The starting design is a 73-residue minibinder that lays two helices against the C-terminal helices of its target, a helix-turn-helix XRE-family like protein.

Target: MKRTELIKARKELGYTQAYVAKLLQGYSRPAYAMLESGKIKRVHISIQRQLSKIYGKPIEVLFPEDYDIKEETINYTQELQHLVMYLAPKQQKALYELLTTIVKET

Starting binder: SPMVEALRRIIRLLQKLAAILERERRRTGSKAKKKRLKKILAELQAFIGEVQGNLRRAEAAVAAGLKPTPENN

Modelled complex:
Amino acid sequence: MKRTELIKARKELGYTQAYVAKLLQGYSRPAYAMLESGKIKRVHISIQRQLSKIYGKPIEVLFPEDYDIKEETINYTQELQHLVMYLAPKQQKALYELLTTIVKET
Amino acid sequence: SPMVEALRRIIRLLQKLAAILERERRRTGSKAKKKRLKKILAELQAFIGEVQGNLRRAEAAVAAGLKPTPENN
């Protein structure tokens, strides 16, 4: 499914896909073209924010369908695992024991 | 700093959990459950205090230009 709001916003500014890809740092013109055409199904939030800045439009306007399901695509297991890695191993064990006890009592 | 931001987020999440458990402790009519929740809350608050110590050390390391680590606590 084409992301028509991205195409519209780019054309309103007179930008080429190559130019926008250059601004995104690390995106090729073909990769950006796949993003616009909908071949890339998941667009990282950092890219969405960068395009919002480039086009001067809110994320909700540029990514209307992606925005509505963004919360459903969050992997809370991975996010919690990432945060826990900033605790010492002994603290991770203590947190596990606390959470296990809380689950039993509620 | 990723360390500082992660520790702040962990503390906020644990404080929210403590608030949920405190509301449950006040709500329940079970004297035994109140006692168990009081003990859990005490342990959770002690753990939060420990992580707050980690955060203070990480903040001090950033201010001194050092990389913060979770070790040595």

On the binder's first helix, M3 and A6 rest against target Y86, R9 and I10 against target L83, and L21 against target I102. On the second, F47 lies among target Q91, A94, L95 and L98, while E50 and N54 hydrogen-bond to that glutamine and R36 forms a salt bridge with target E105. All structures and outcomes here are computed, with binding judged from modelled complexes rather than measured. Each candidate is compared with the parent, the best design so far.

What happens when the binder takes R9L, L14R, L17F and E43W?

Prediction: The modelled interface deteriorates sharply, and no reliable pose emerges. In the parent, R9 lies against target L83, while the other three graze target L95, L98, L99 and I102. A new charge and two bulky rings may suit this greasy surface poorly.

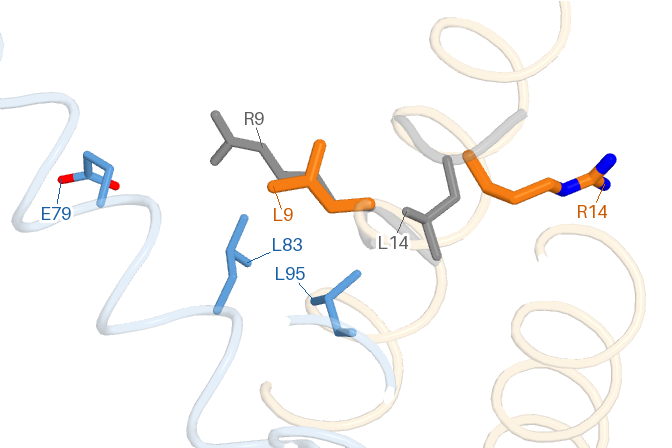
R9L and L14R are overlaid on the parent's pose near target E79, L83 and L95, with old side chains gray, new ones orange and target residues blue. These views use one predicted model apiece and draw its polar contacts as dashes; the text follows the consensus of the predictions, so the two can differ.

How do A6G and L17P fare?

Prediction: This candidate is expected to bind far more weakly, with no dependable placement. Glycine removes the methyl group that meets target Y86, and proline interrupts backbone hydrogen bonding in mid-helix. Both could destabilize the binder's first helix.

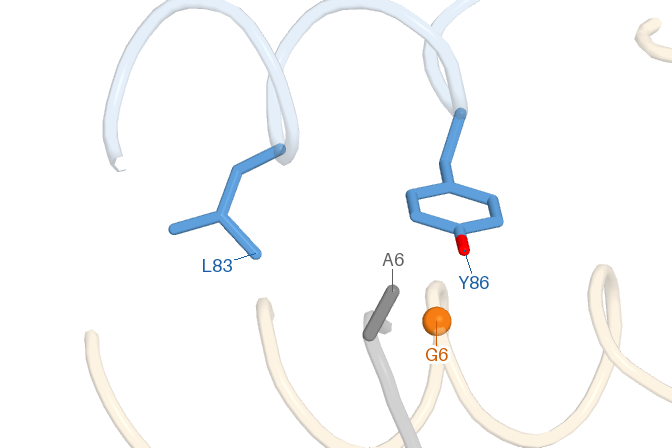
A6G is shown beside target L83 and Y86.

What about P2R, R9K, L13K and R36E?

Prediction: Modelled binding weakens greatly, and the pose is uncertain. R36E puts an acid where the parent pairs with target E105, inviting repulsion, while L13K brings charge near target L83. Either might contribute, but the swaps are not tested separately.

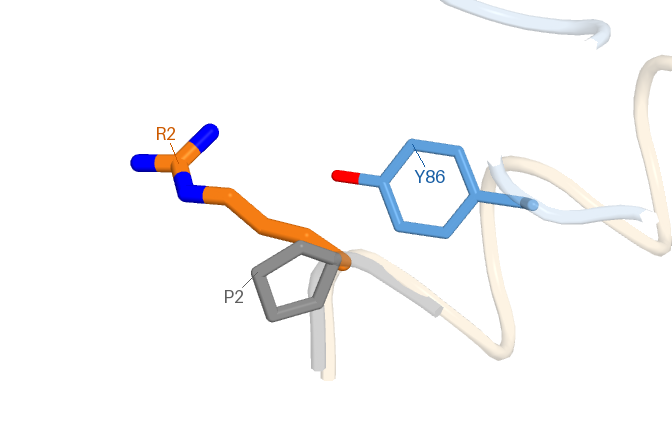
P2R is overlaid on the parent's pose next to target Y86.

Suppose the swaps are A6P, L17N, R36H and E50V?

Prediction: The interface deteriorates badly, and the model cannot place the binder with confidence. Valine cannot keep E50's hydrogen bond to target Q91, histidine is a poor salt-bridge partner for target E105, and proline may distort the helix facing target Y86.

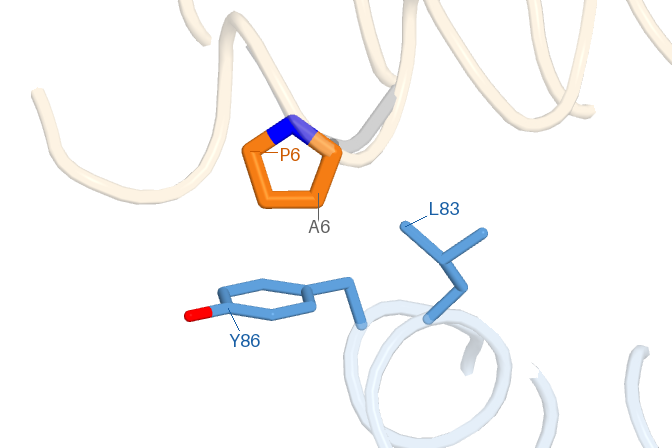
A6P is overlaid on the parent's pose by target L83 and Y86.

What follows from L17I, F47L, E50T and V51L?

Prediction: Much weaker binding is expected, without a trustworthy pose. Leucine offers less surface than F47's ring to target A94, L95 and L98, and threonine may be too short to reach target Q91. Preserving hydrophobic character, as three of these swaps do, need not preserve fit.

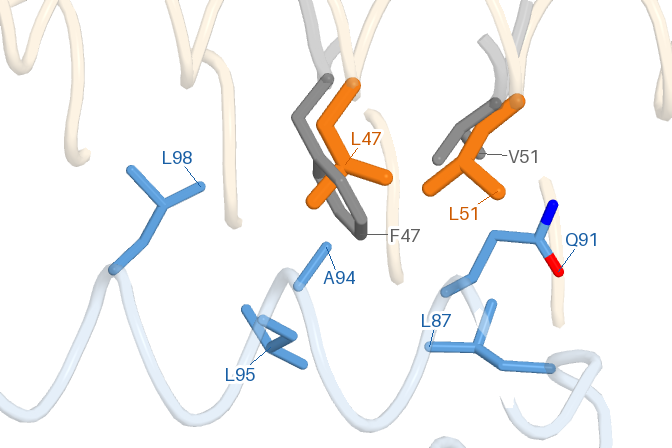
F47L and V51L appear with target L87, Q91, A94, L95 and L98.

And the pair P2I and F47I?

Prediction: The modelled interface is far poorer and has no settled arrangement. P2 only brushes target Y86, whereas F47 sits centrally against target L95 and its neighbours. Losing that flat ring is the likelier cause, though it is not isolated.

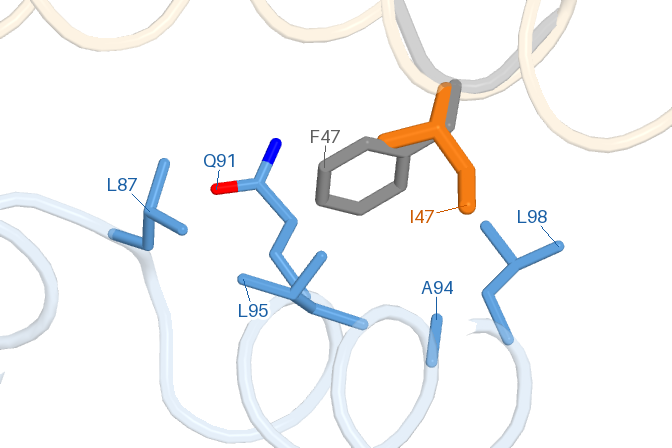
F47I is overlaid on the parent's pose among target L87, Q91, A94, L95 and L98.

Where do R9I, I10E, F47Y and E50H lead?

Prediction: The candidate is predicted to bind much more weakly, and its pose is unresolved. I10E sets a charge against target L83 and L87, and F47Y adds a hydroxyl to a largely nonpolar patch. Burying polar groups without partners is generally costly and may matter here.

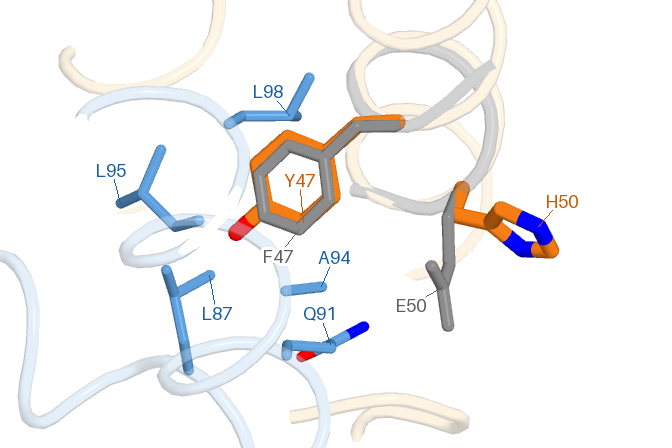
F47Y and E50H are overlaid on the parent's pose near target L87, Q91 and L95.

What do I10T and P70M do?

Prediction: Computed binding weakens, and the placement is again doubtful. Threonine keeps I10's branching but offers less hydrocarbon to target L83 and L87. P70, in the binder's tail, has no lasting target contact in this parent, although replacing it could loosen the loop.

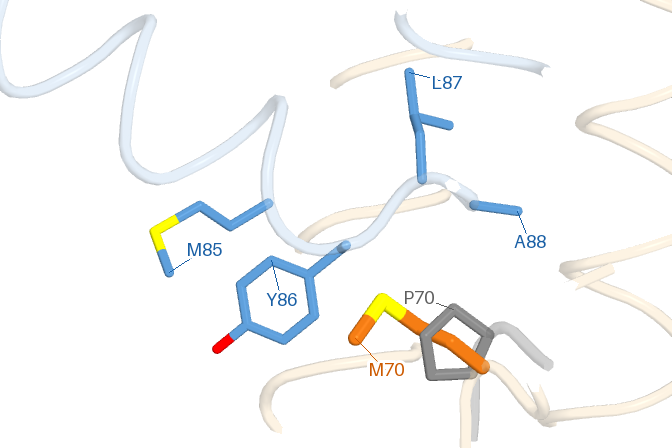
P70M is overlaid on the parent's pose near target M85, Y86, L87 and A88.

How does the binder respond to L13F, I40Y, F47Y and V51T?

Prediction: Its modelled interface deteriorates severely, leaving no convincing pose. Larger rings at binder positions 13 and 40 might crowd target L83 and I102, while threonine makes V51's contact with target L87 more polar.

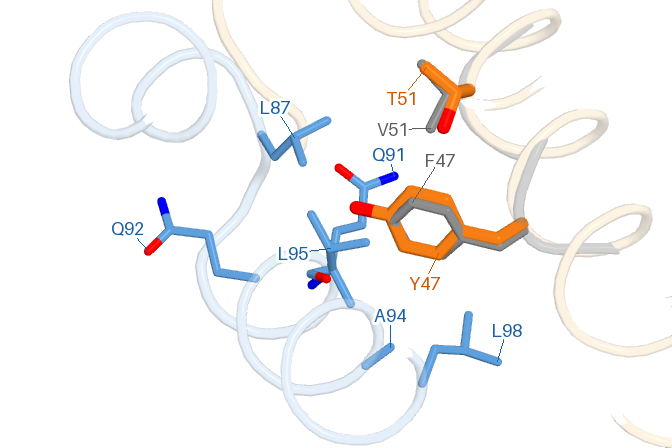
F47Y and V51T are overlaid on the parent's pose by target L87, Q91, L95 and L98.

What about L13V with L14M?

Prediction: The binder is predicted to bind more weakly. The shorter V13 loses leucine's light touch on target L83, while M14 grazes target L95 just as L14 does. Reach at position 13 may matter, though so small a contact change explains little.

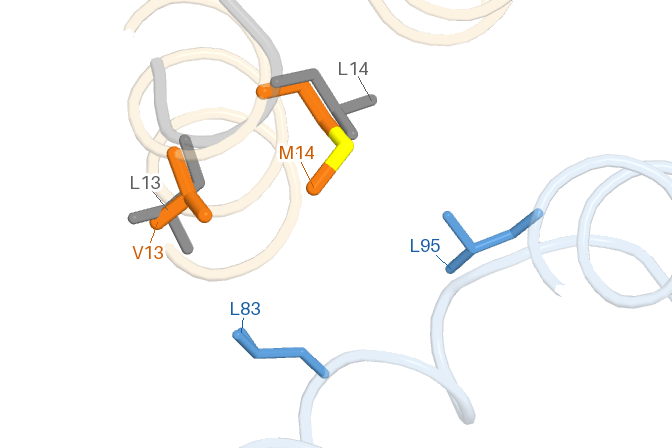
L13V and L14M are shown with target L83 and L95.

What comes of P2I, I40T, A61L and N73A?

Prediction: The modelled interface improves greatly, and this candidate becomes the parent. I2 packs against target Y86, which proline only brushed. T40 trades isoleucine's packing on target T101, I102 and E105 for a hydrogen bond to E105, a natural partner for a hydroxyl. L61 and A73 make no steady target contact.

The pose also shifts. Binder R36 loses its salt bridge, but I10 gains target L80, and L13 gains target Y76 and E79. Closer seating of the first helix plausibly explains the improvement, though no single swap can be credited.

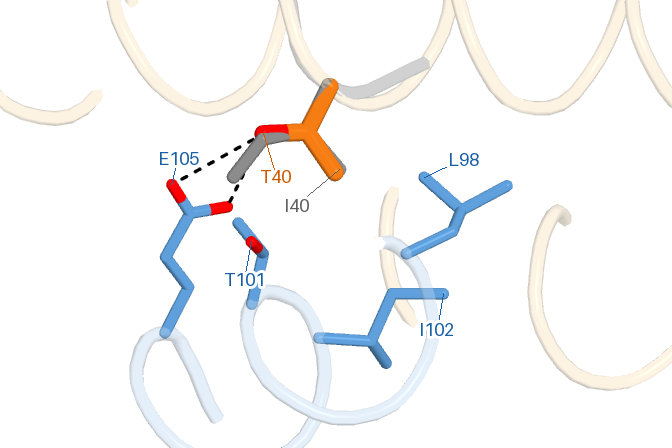
I40T is shown near target L98, T101, I102 and E105, with the old binder overlaid on the new pose.

How does this parent take A6E and V51A?

Prediction: Binding is expected to be far weaker, and no firm pose is found. Glutamate puts bulk and charge where a small alanine meets target Y86, and trimming V51 probably leaves a gap beside target L87.

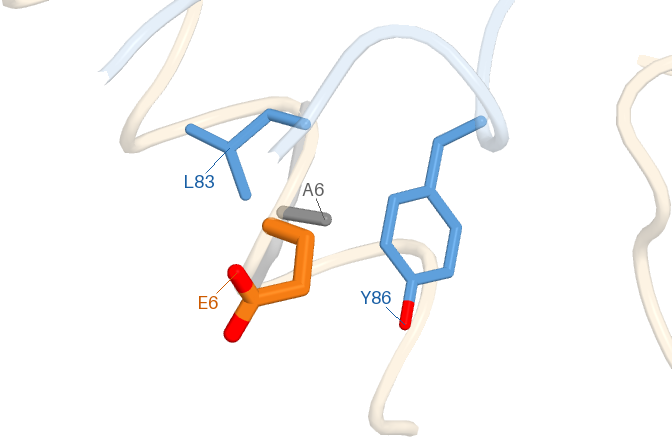
A6E is overlaid on the parent's pose beside target L83 and Y86.

What happens with L13K, L14R, K16Y and L37G?

Prediction: The modelled interface suffers heavily and cannot be located reliably. Binder L13 and L14 now cover target L80, so charges there would probably be hard to bury. The other swaps alter K16's contact with target Y76 and remove the side chain resting on target E105.

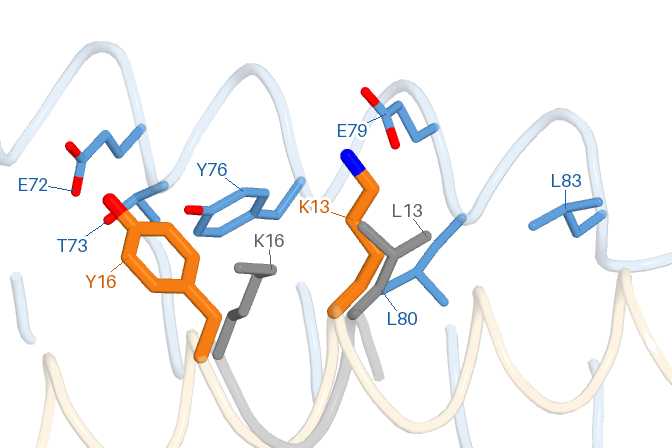
L13K and K16Y are overlaid on the parent's pose near target Y76, E79 and L80.

And E24A together with T69S?

Prediction: The candidate is predicted to bind far more weakly. A24 loses glutamate's packing and salt bridge with target R42, while neither residue at binder position 69 holds a target contact. The pose shifts: T40 gains target I102, but I10 leaves target L80, and L13 leaves target Y76 and E79. A long side chain at 24 may help seat the first helix.

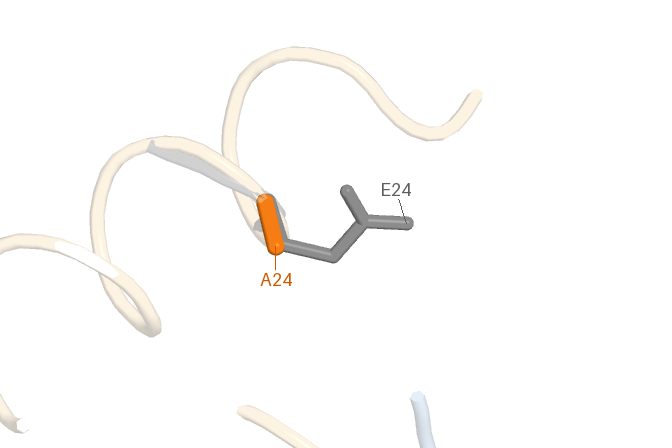
E24A is shown with the old binder overlaid on the new pose and no target residue close enough to draw.

What is the effect of R36G and T40H?

Prediction: The modelled interface deteriorates. H40 packs against target T101 and E105 but lacks threonine's hydrogen bond. G36 loses a faint contact with target E105, and binder K33 no longer bonds to that residue's backbone. The added packing apparently fails to offset these losses, or glycine's cost to the helix.

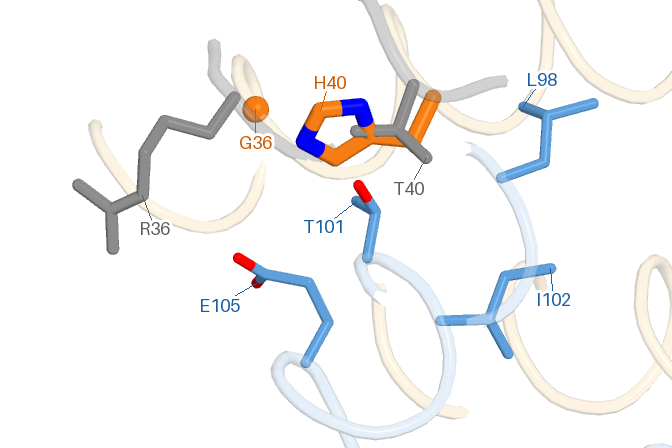
T40H and R36G appear with target L98, T101, I102 and E105.

How do R9M and E24K compare with the parent?

Prediction: This candidate is predicted to bind more tightly, and both swaps carry forward. M9 gives up arginine's salt bridge to target E79 but keeps packing on target L83, which suits a flexible nonpolar chain. K24 leaves target R42 and lightly touches target E105 and T106, where positive charge may be welcome. Binder K33 also loses its backbone hydrogen bond. The contacts do not readily explain the gain, but they suggest that neither salt bridge is essential.

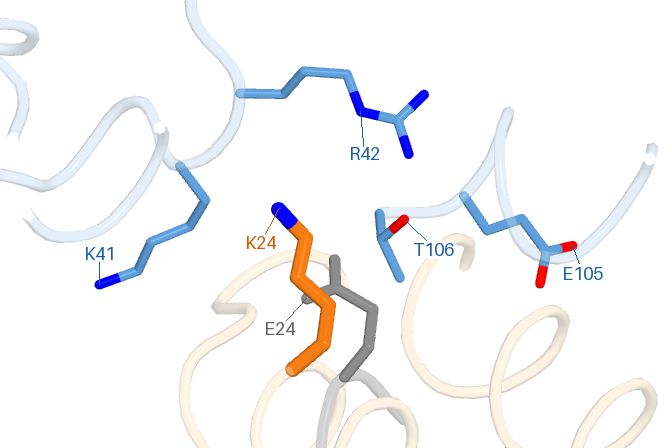
E24K is shown among target K41, R42, E105 and T106.

What about K24W, R36N, L37P and F47M?

Prediction: Computed binding weakens. W24 packs on target R42, I69, E105 and T106 and hydrogen-bonds to the E105 backbone. However, M47 keeps target A94 and L95 while losing the ring's packing on L87, Q91 and L98. P37 only grazes target E105, as does N36, and may bend the helix. Gains at the edge seem not to repay these losses.

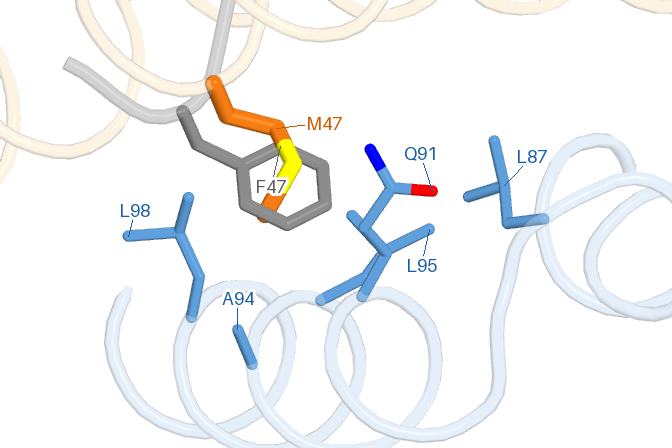
F47M is shown with target L87, Q91, A94, L95 and L98.

What results from M9R, K24A, N54D and E71N?

Prediction: The modelled interface deteriorates markedly. R9 restores the salt bridge to target E79, D54 keeps the hydrogen bond to target Q91, and N71 brushes target A88. A24 has no steady contact, and the pose shifts as it did with E24A, taking I10 off target L80 and L13 off target Y76 and E79. The repetition casts suspicion on alanine at 24, although it is never tested alone.

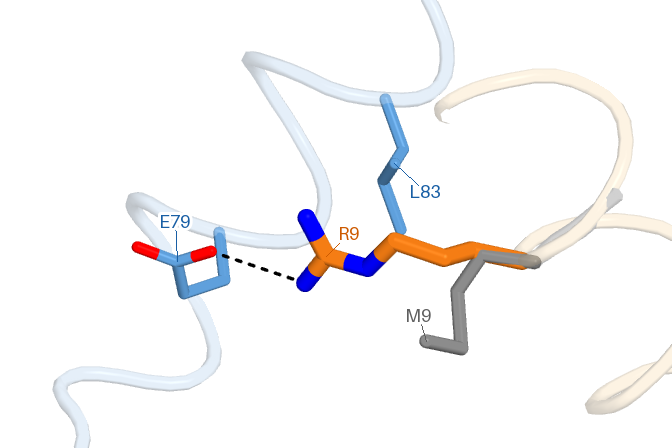
M9R is shown by target E79 and L83, with the old binder overlaid on the new pose.

The best design overall carries P2I, R9M, E24K, I40T, A61L and N73A. It has a confidently modelled interface and is predicted to bind far more tightly than the start.

Final binder: SIMVEALRMIIRLLQKLAAILERKRRRTGSKAKKKRLKKTLAELQAFIGEVQGNLRRAEALVAAGLKPTPENA

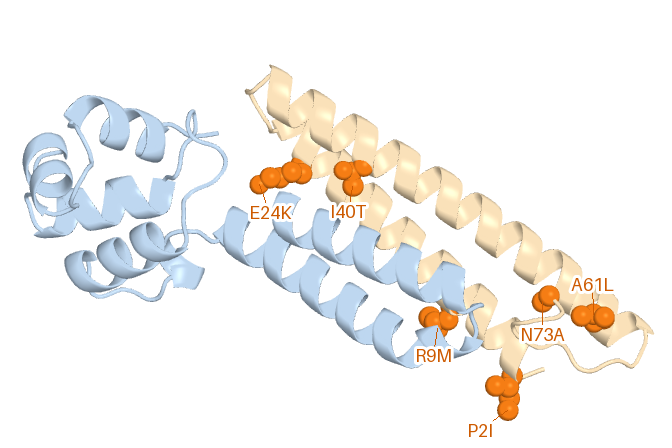
The final complex shows the target in pale blue and the binder in pale orange, with side chains that differ from the start as orange spheres.

For this target, the predictions favor a long, mostly nonpolar first helix. Binder I2, M3 and a small A6 meet target Y86, while M9, I10, L13, L14 and L17 cover target Y76, L80, L83 and L87. Farther along, binder R23 and R27 pair with target E72 and E65, and position 24 seems to prefer a long side chain such as lysine.

On the second helix, they favor phenylalanine at 47 against target L95 and L98, with hydrophobic L44 and V51 on either side. Polar partners belong at the edges, with T40 for target E105, and E50 and N54 for target Q91. Because the swaps come in groups, these preferences are inferences. The predictions argue against charges at binder positions 10, 13 and 14, proline or glycine within the helices, alanine at 24, and all the replacements tried for F47.